# Designing a nanobody against the BgcI beta subunit

The target, from restriction enzyme BgcI subunit beta of Streptococcus mitis: MKNRKWKEFRLAELFQVKRGKRLVESSRIAGMRPFITAGFHNSGIASFIANSEQEIFPKNTITIDMFANAFYRNYSYSAEDNILVLINDDISENCKLFITSVFDNANQFSYGKQYRLGNFKRQKIMLPVTNYGTPDWAFMEEYVQIKLNKIKSRLPIDFLDQIK

The starting nanobody: QVQLAESGGGLVQPGGSLRLSCSASGGTSSLEIMGWYRQAPGKQRELVASILLYNGGITNYADSVKGRFTISRDNVEKRVYLEMNNLKPEDTAVYYCNAANFYNQYWGQGTQVTVSS

Structure prediction before any mutation:
Amino acid sequence: MKNRKWKEFRLAELFQVKRGKRLVESSRIAGMRPFITAGFHNSGIASFIANSEQEIFPKNTITIDMFANAFYRNYSYSAEDNILVLINDDISENCKLFITSVFDNANQFSYGKQYRLGNFKRQKIMLPVTNYGTPDWAFMEEYVQIKLNKIKSRLPIDFLDQIK
Amino acid sequence: QVQLAESGGGLVQPGGSLRLSCSASGGTSSLEIMGWYRQAPGKQRELVASILLYNGGITNYADSVKGRFTISRDNVEKRVYLEMNNLKPEDTAVYYCNAANFYNQYWGQGTQVTVSS
């Protein structure tokens, strides 16, 4: 990060937030739509559903589960009620990947102490800043693109699907 | 408009194998998931297998085909394969390729798979 200045930003000032809706396992109809629940396994994809009553969230969003695991979503999905969905169409994919990578609260939360909407509203993250003290979106974009290009030159093609 | 083309169906004896292929063309950059459904006469169309086109290619299978069928994809193109092993008479159906995103689903014309002595 080349001695660049960093500043705290409120996550709630960067993203609109929505919540998923409870869908117990016995009510899930098999389909092709990813269904997100809390946990790290398969990026939180617990099953694939077709339930029409579930809200479908668009790609290019971030989810935060009750353990404070954050995942960038480059596909549409539905989510359980303990999943927060962060939305801002003006922030690029690479900048969202950057934000997801600097978000780290997983060790502070458990079944007994869950990450909820109140935690999101108080959440701050450290981001690189311009000379004017605003988030340096151009730097974050370029940083992630350079990382992606290095990964492409070294890795099997299946890892590239994880990013794009 | 996305178009799907299936191939690989046919007649096979019980215990045999087939490999289905599905290619997507026309506006495919928006596709998020591809997979296979099947429909036997007098039955509802049912999901067989699907694969997410992002995130390392996470797969999903119907319980009735787990361990016998494998879905995979071409890393570069919007193409998927269904490798069907140890086929049983109850696998007889028209198999349809399906592709989807947030807004739309697209269906192929179907390919017949018949498992018979």

Numbering is sequential along each chain and follows no antibody scheme. At the site, target Met32 is surrounded by binder Ile33, Tyr37, Leu47, Ser50 and Asn98. The binder's CDR2 loop meets target Phe48, Asn74 and Tyr75, CDR1 reaches Ser76, and CDR3 covers Ile56, Phe57 and Pro58.

None of these nanobodies has been made or assayed; all structures and outcomes are predictions.

## 1. Ile33Ala/Asn55Asp

Problem: Ile33 in CDR1 rests against target Met32 and Phe48, while Asn55 in CDR2 has no stable partner. What follows from trimming one and charging the other?

Solution: The variant ranks worse than the start. Asp55 hydrogen-bonds to target Tyr75 and binder Asn75 meets target Asp161, but Ala33 only grazes target Met32, which binder Leu47 also releases. The losses may outweigh the gains, though neither substitution can be blamed alone.

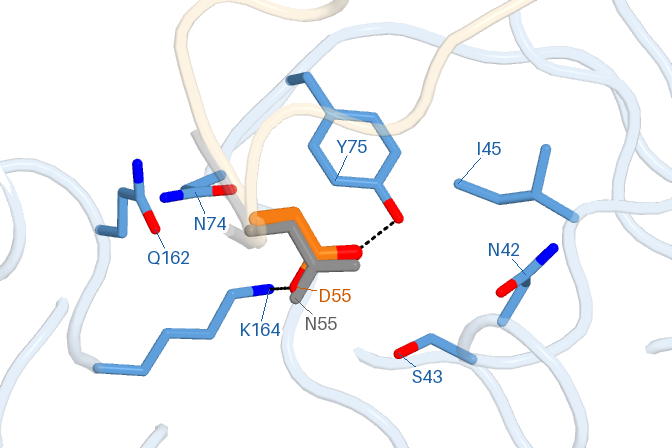
Asn55Asp near target Asn74 and Tyr75, with the old side chain gray, the new one orange and target residues blue. Only one of the repeated predictions is pictured each time, with dashes for its possible hydrogen bonds; some don't hold up in repeat predictions, and the text doesn't count them.

## 2. Ala100Met

Problem: Ala100 in CDR3 makes no lasting contact. What does a longer side chain do here?

Solution: Predicted binding is improved, and Ala100Met enters the running best. Met100 reaches target Met32, so its flexible, nonpolar chain probably helps bury that hydrophobic residue.

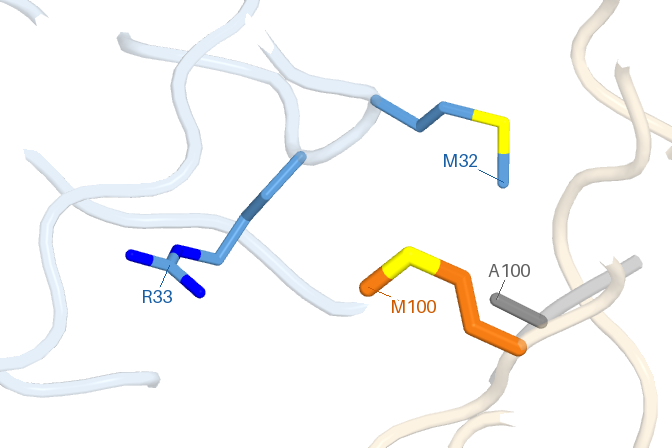
Ala100Met beside target Met32 and Arg33.

## 3. Glu32Thr/Gly35Thr

Problem: In CDR1, Glu32 lies against target Tyr75 and hydrogen-bonds to the backbone and side chain of Ser76. Gly35 skims target Met32. How does threonine serve in both places?

Solution: The pair ranks far worse and is dropped. No reliable binding arrangement emerges. Lost hydrogen bonds or crowding near Met32 could each be responsible.

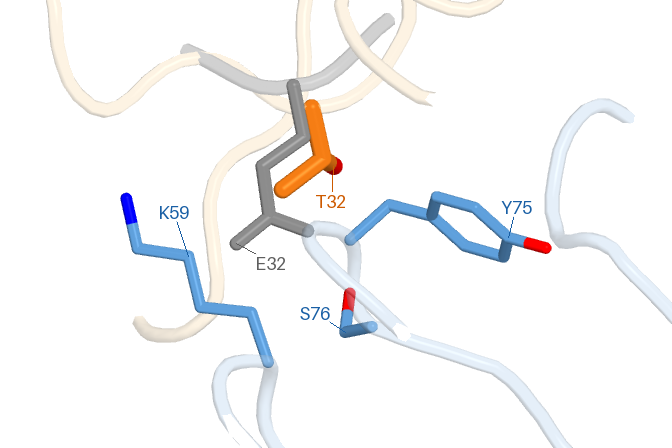
Glu32Thr overlaid on the earlier pose, with target Lys59, Tyr75 and Ser76.

## 4. Glu32Gly

Problem: What if the only change removes the Glu32 side chain, the partner of target Tyr75 and Ser76?

Solution: This is predicted to destabilize the complex greatly, so Glu32 stays. The binder cannot be placed with confidence. The Ser76 hydrogen bonds likely act as an anchor, although glycine may also loosen the loop.

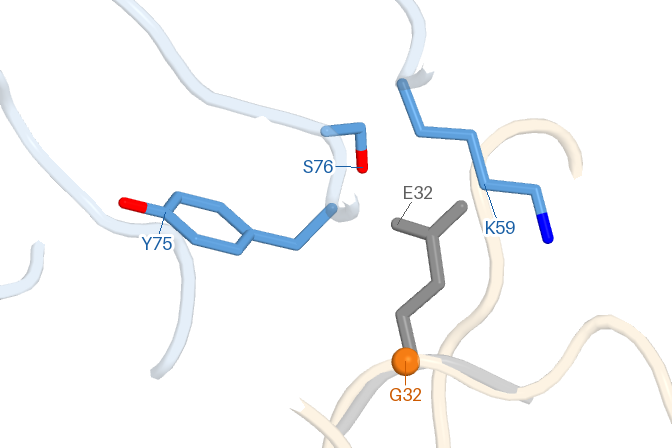
Glu32Gly overlaid on the earlier pose, near target Lys59, Tyr75 and Ser76.

## 5. Asn55Gln/Phe102Trp

Problem: Asn55 lacks a regular contact, while Phe102 in CDR3 covers target Ile56, Phe57, Pro58 and Ser76. What happens when both grow?

Solution: The variant is inferior by the score and is set aside. Trp102 hydrogen-bonds to the Ile56 backbone but loses Phe57, and Gln55 makes only glancing contacts. The larger ring may fit less well, but its effect is not isolated.

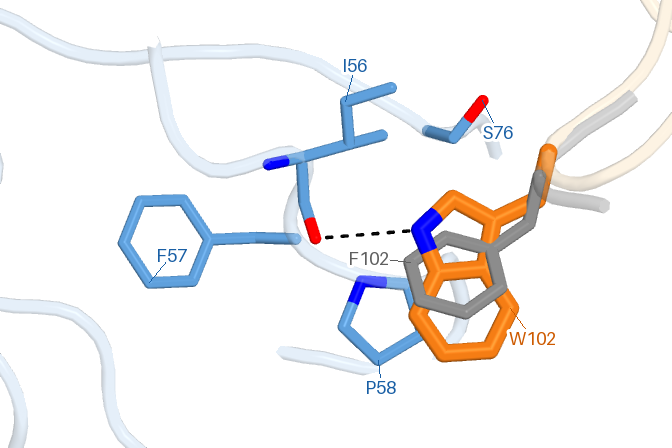
Phe102Trp with target Ile56, Phe57, Pro58 and Ser76.

## 6. Glu32Trp/Gly56Lys

Problem: Glu32 bonds to target Ser76, and Gly56 in CDR2 has no consistent partner. How do an aromatic ring and a positive charge compare?

Solution: Predicted binding is sharply reduced, and neither is kept. The model finds no dependable pose. Tryptophan cannot accept hydrogen bonds as a carboxylate does, a plausible cause, though Lys56 may contribute.

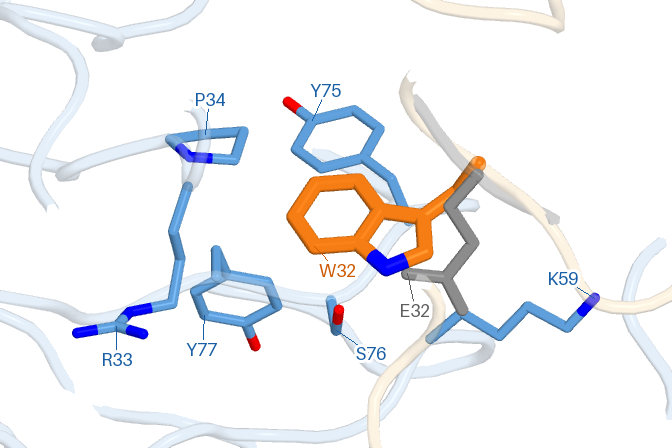
Glu32Trp overlaid on the earlier pose, near target Pro34, Tyr75 and Ser76.

## 7. Asn55Lys/Ile58Ser

Problem: In CDR2, Asn55 is largely free of the target, and Ile58 lightly brushes target Asn42, Ile45 and Phe48. What does a more polar loop bring?

Solution: It is predicted to diminish binding, so the running best stands. Ser58 hydrogen-bonds to Asn42, and Lys55 scarcely reaches target Gln162. Perhaps the new bond does not repay the lost nonpolar cover, but the lysine could also matter.

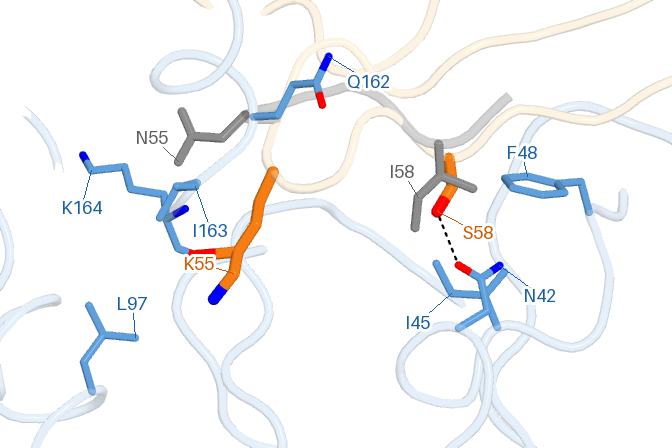
Ile58Ser and Asn55Lys with target Asn42, Ile45, Phe48 and Gln162.

## 8. Phe102Arg/Tyr103Phe

Problem: Phe102 sits on target Ile56, Phe57, Pro58 and Ser76, while its neighbor Tyr103 holds no contact. How does CDR3 fare with arginine and phenylalanine?

Solution: The pair is predicted to boost binding, and both are carried forward. Arg102 keeps all four contacts and adds a hydrogen bond to the Ile56 backbone; Phe103 remains unengaged. Arginine's long stem and polar tip seem to suit this patch, although an indirect effect of Phe103 is possible.

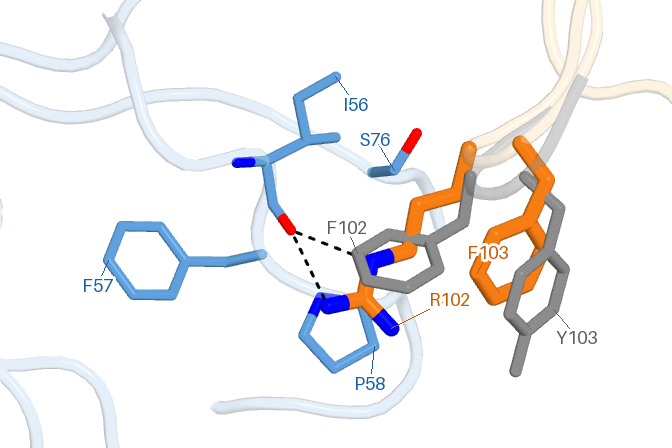
Phe102Arg and Tyr103Phe with target Ile56, Phe57, Pro58 and Ser76.

## 9. Gly35Tyr

Problem: Gly35 is just within reach of target Met32. What does a large ring do in its place?

Solution: The variant ranks far worse, and glycine is retained. With no trustworthy pose to inspect, a reasonable guess is that a side chain here crowds Met32 or the binder residues around it.

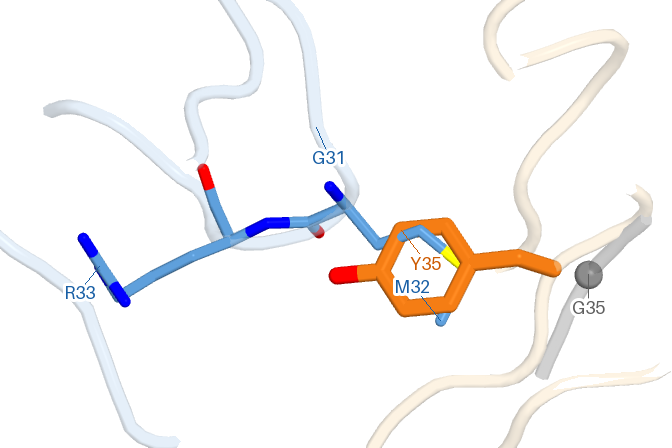
Gly35Tyr overlaid on the earlier pose, with target Gly31, Met32 and Arg33.

## 10. Gly56His

Problem: Binder Gly56 now grazes target Asp158. Does histidine make a difference?

Solution: Predicted binding is essentially unchanged, and Gly56 stays. His56 leans on target Ile157, a peripheral contact that apparently adds little.

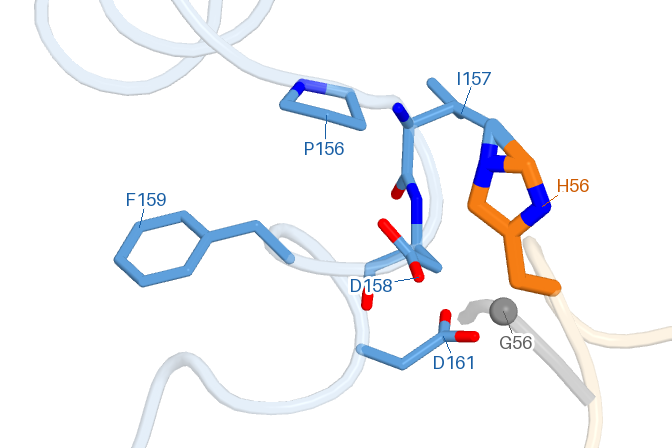
Gly56His near target Pro156, Ile157 and Asp158.

## 11. Gly35Ile/Asn101Gln

Problem: Gly35 has a faint contact with target Met32, as does Asn101 in CDR3 with target Ser76. What comes of enlarging both?

Solution: The pair is predicted to destabilize the complex severely and is discarded. The binder's placement becomes uncertain. Crowding at position 35 would fit the threonine and tyrosine results too, though Gln101 is not tested alone.

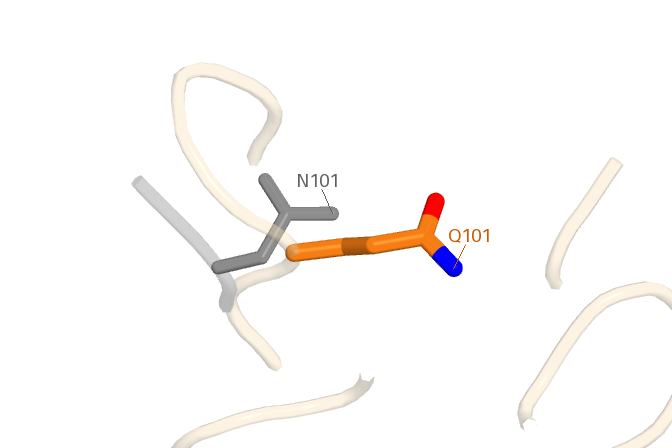
Asn101Gln overlaid on the earlier pose, with no target residue near enough to draw.

## 12. Met34Gly/Asn98Asp

Problem: Met34 in CDR1 hardly meets target Met32, whereas Asn98 in CDR3 presses against it. What if one loses its side chain and the other gains a charge?

Solution: By the score, the variant is far inferior and is not kept. No convincing complex is modelled. Position 34 usually supports a nanobody's core, and burying a charge beside methionine is costly, so either substitution could be the cause.

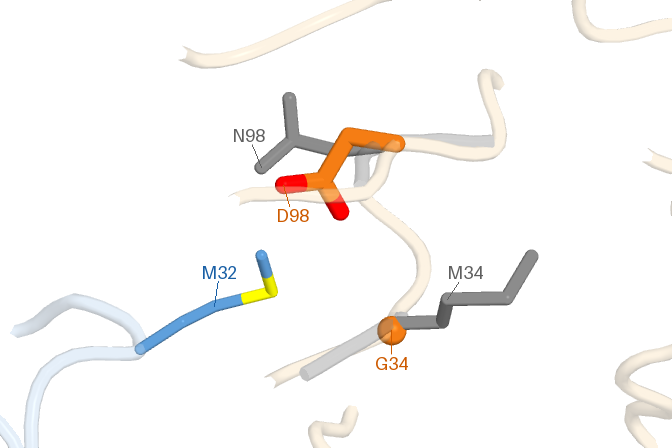
Asn98Asp and Met34Gly overlaid on the earlier pose, with target Met32.

## 13. Ile33Ala/Tyr54Asp

Problem: Ile33 contacts target Met32 and Phe48, and Tyr54 in CDR2 contacts target Asn74 and Tyr75. What results from shrinking both?

Solution: The variant ranks better and becomes the running best. Ala33 only skims Met32, and Asp54 keeps both partners. Binder Leu52 gains target Phe48 and binder Met100 gains target Arg33, while Glu32 slips off Tyr75. This repacking may compensate for the smaller side chains. Ile33Ala also appears in variant 1, which ranks worse, so it cannot simply take the credit.

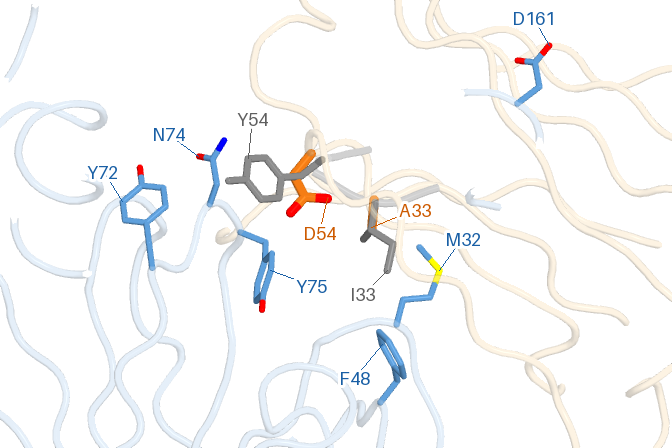
Tyr54Asp and Ile33Ala with target Met32, Phe48, Asn74 and Tyr75.

## 14. Leu52Ile

Problem: Leu52 in CDR2 nestles among target Pro34, Phe48 and Tyr75. Does moving its branch point matter?

Solution: The variant ranks about level, and Leu52 remains. Ile52 meets the same three residues, suggesting that either aliphatic shape fits.

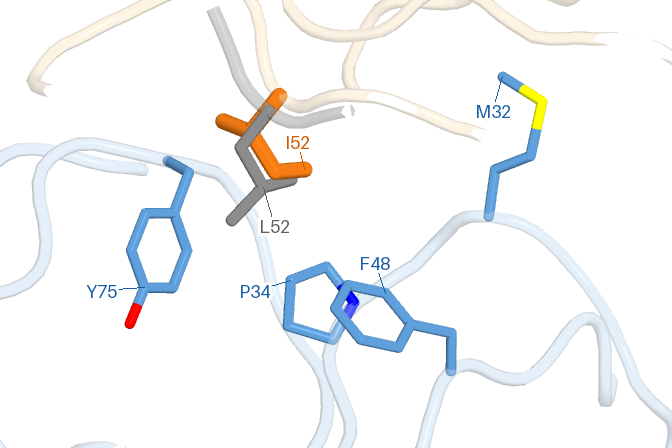
Leu52Ile among target Met32, Pro34, Phe48 and Tyr75.

## 15. Asp54Asn

Problem: Asp54 lies against target Asn74 and Tyr75. What does removing its charge do?

Solution: Predicted binding is about unchanged, so Asp54 stays. Asn54 makes only light contacts, while binder Asn55 settles onto Tyr75, possibly making up the difference.

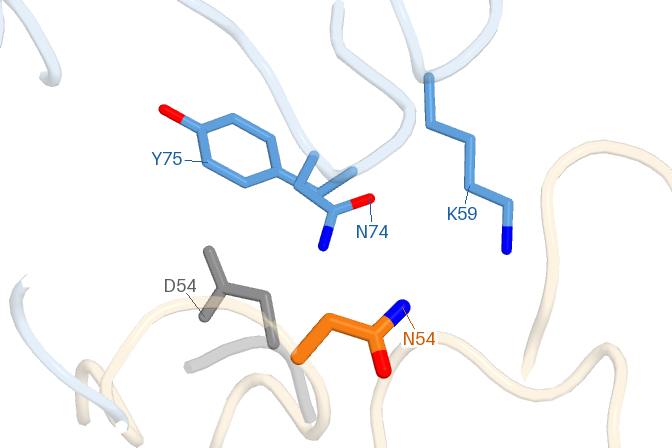
Asp54Asn near target Lys59, Asn74 and Tyr75.

## 16. Asp54Met

Problem: How does a nonpolar chain compare with Asp54 beside target Asn74 and Tyr75?

Solution: The two are comparable by the score, and aspartate is retained. Met54 rests on Tyr75, as do binder Glu32 and Asn55. A negative charge seems unnecessary here.

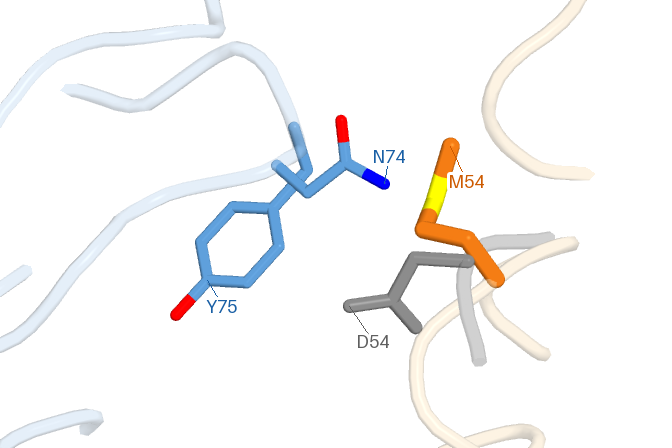
Asp54Met beside target Asn74 and Tyr75.

## What the target wants

The overall best is variant 13, carrying Ile33Ala/Tyr54Asp/Ala100Met/Phe102Arg/Tyr103Phe. It ranks far better than the start, and its interface is predicted with confidence.

Its sequence: QVQLAESGGGLVQPGGSLRLSCSASGGTSSLEAMGWYRQAPGKQRELVASILLDNGGITNYADSVKGRFTISRDNVEKRVYLEMNNLKPEDTAVYYCNAMNRFNQYWGQGTQVTVSS

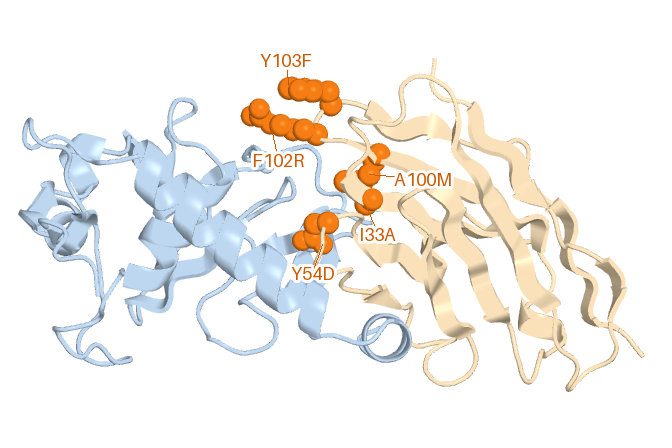
The final complex, with the target pale blue, the binder pale orange and side chains that differ from the start as orange spheres.

The predictions favor enclosing target Met32 with binder Tyr37, Leu47, Ser50, Asn98 and a flexible, nonpolar Met100, the only substitution to improve the ranking on its own. They also favor glutamate at binder position 32 to hydrogen-bond with target Ser76, and leucine or isoleucine at 52 against target Pro34, Phe48 and Tyr75. Arg102, tested together with Phe103, supplies both packing and a bond to the backbone of target Ile56.

Binder position 54 accepts aspartate, asparagine or methionine, and an added contact from 56 brings no clear benefit. The predictions argue against replacing Glu32, adding a side chain at Gly35, or combining Met34Gly with Asn98Asp. They also disfavor the variants that gain a hydrogen bond at 55, 58 or 102 while giving up nonpolar contacts.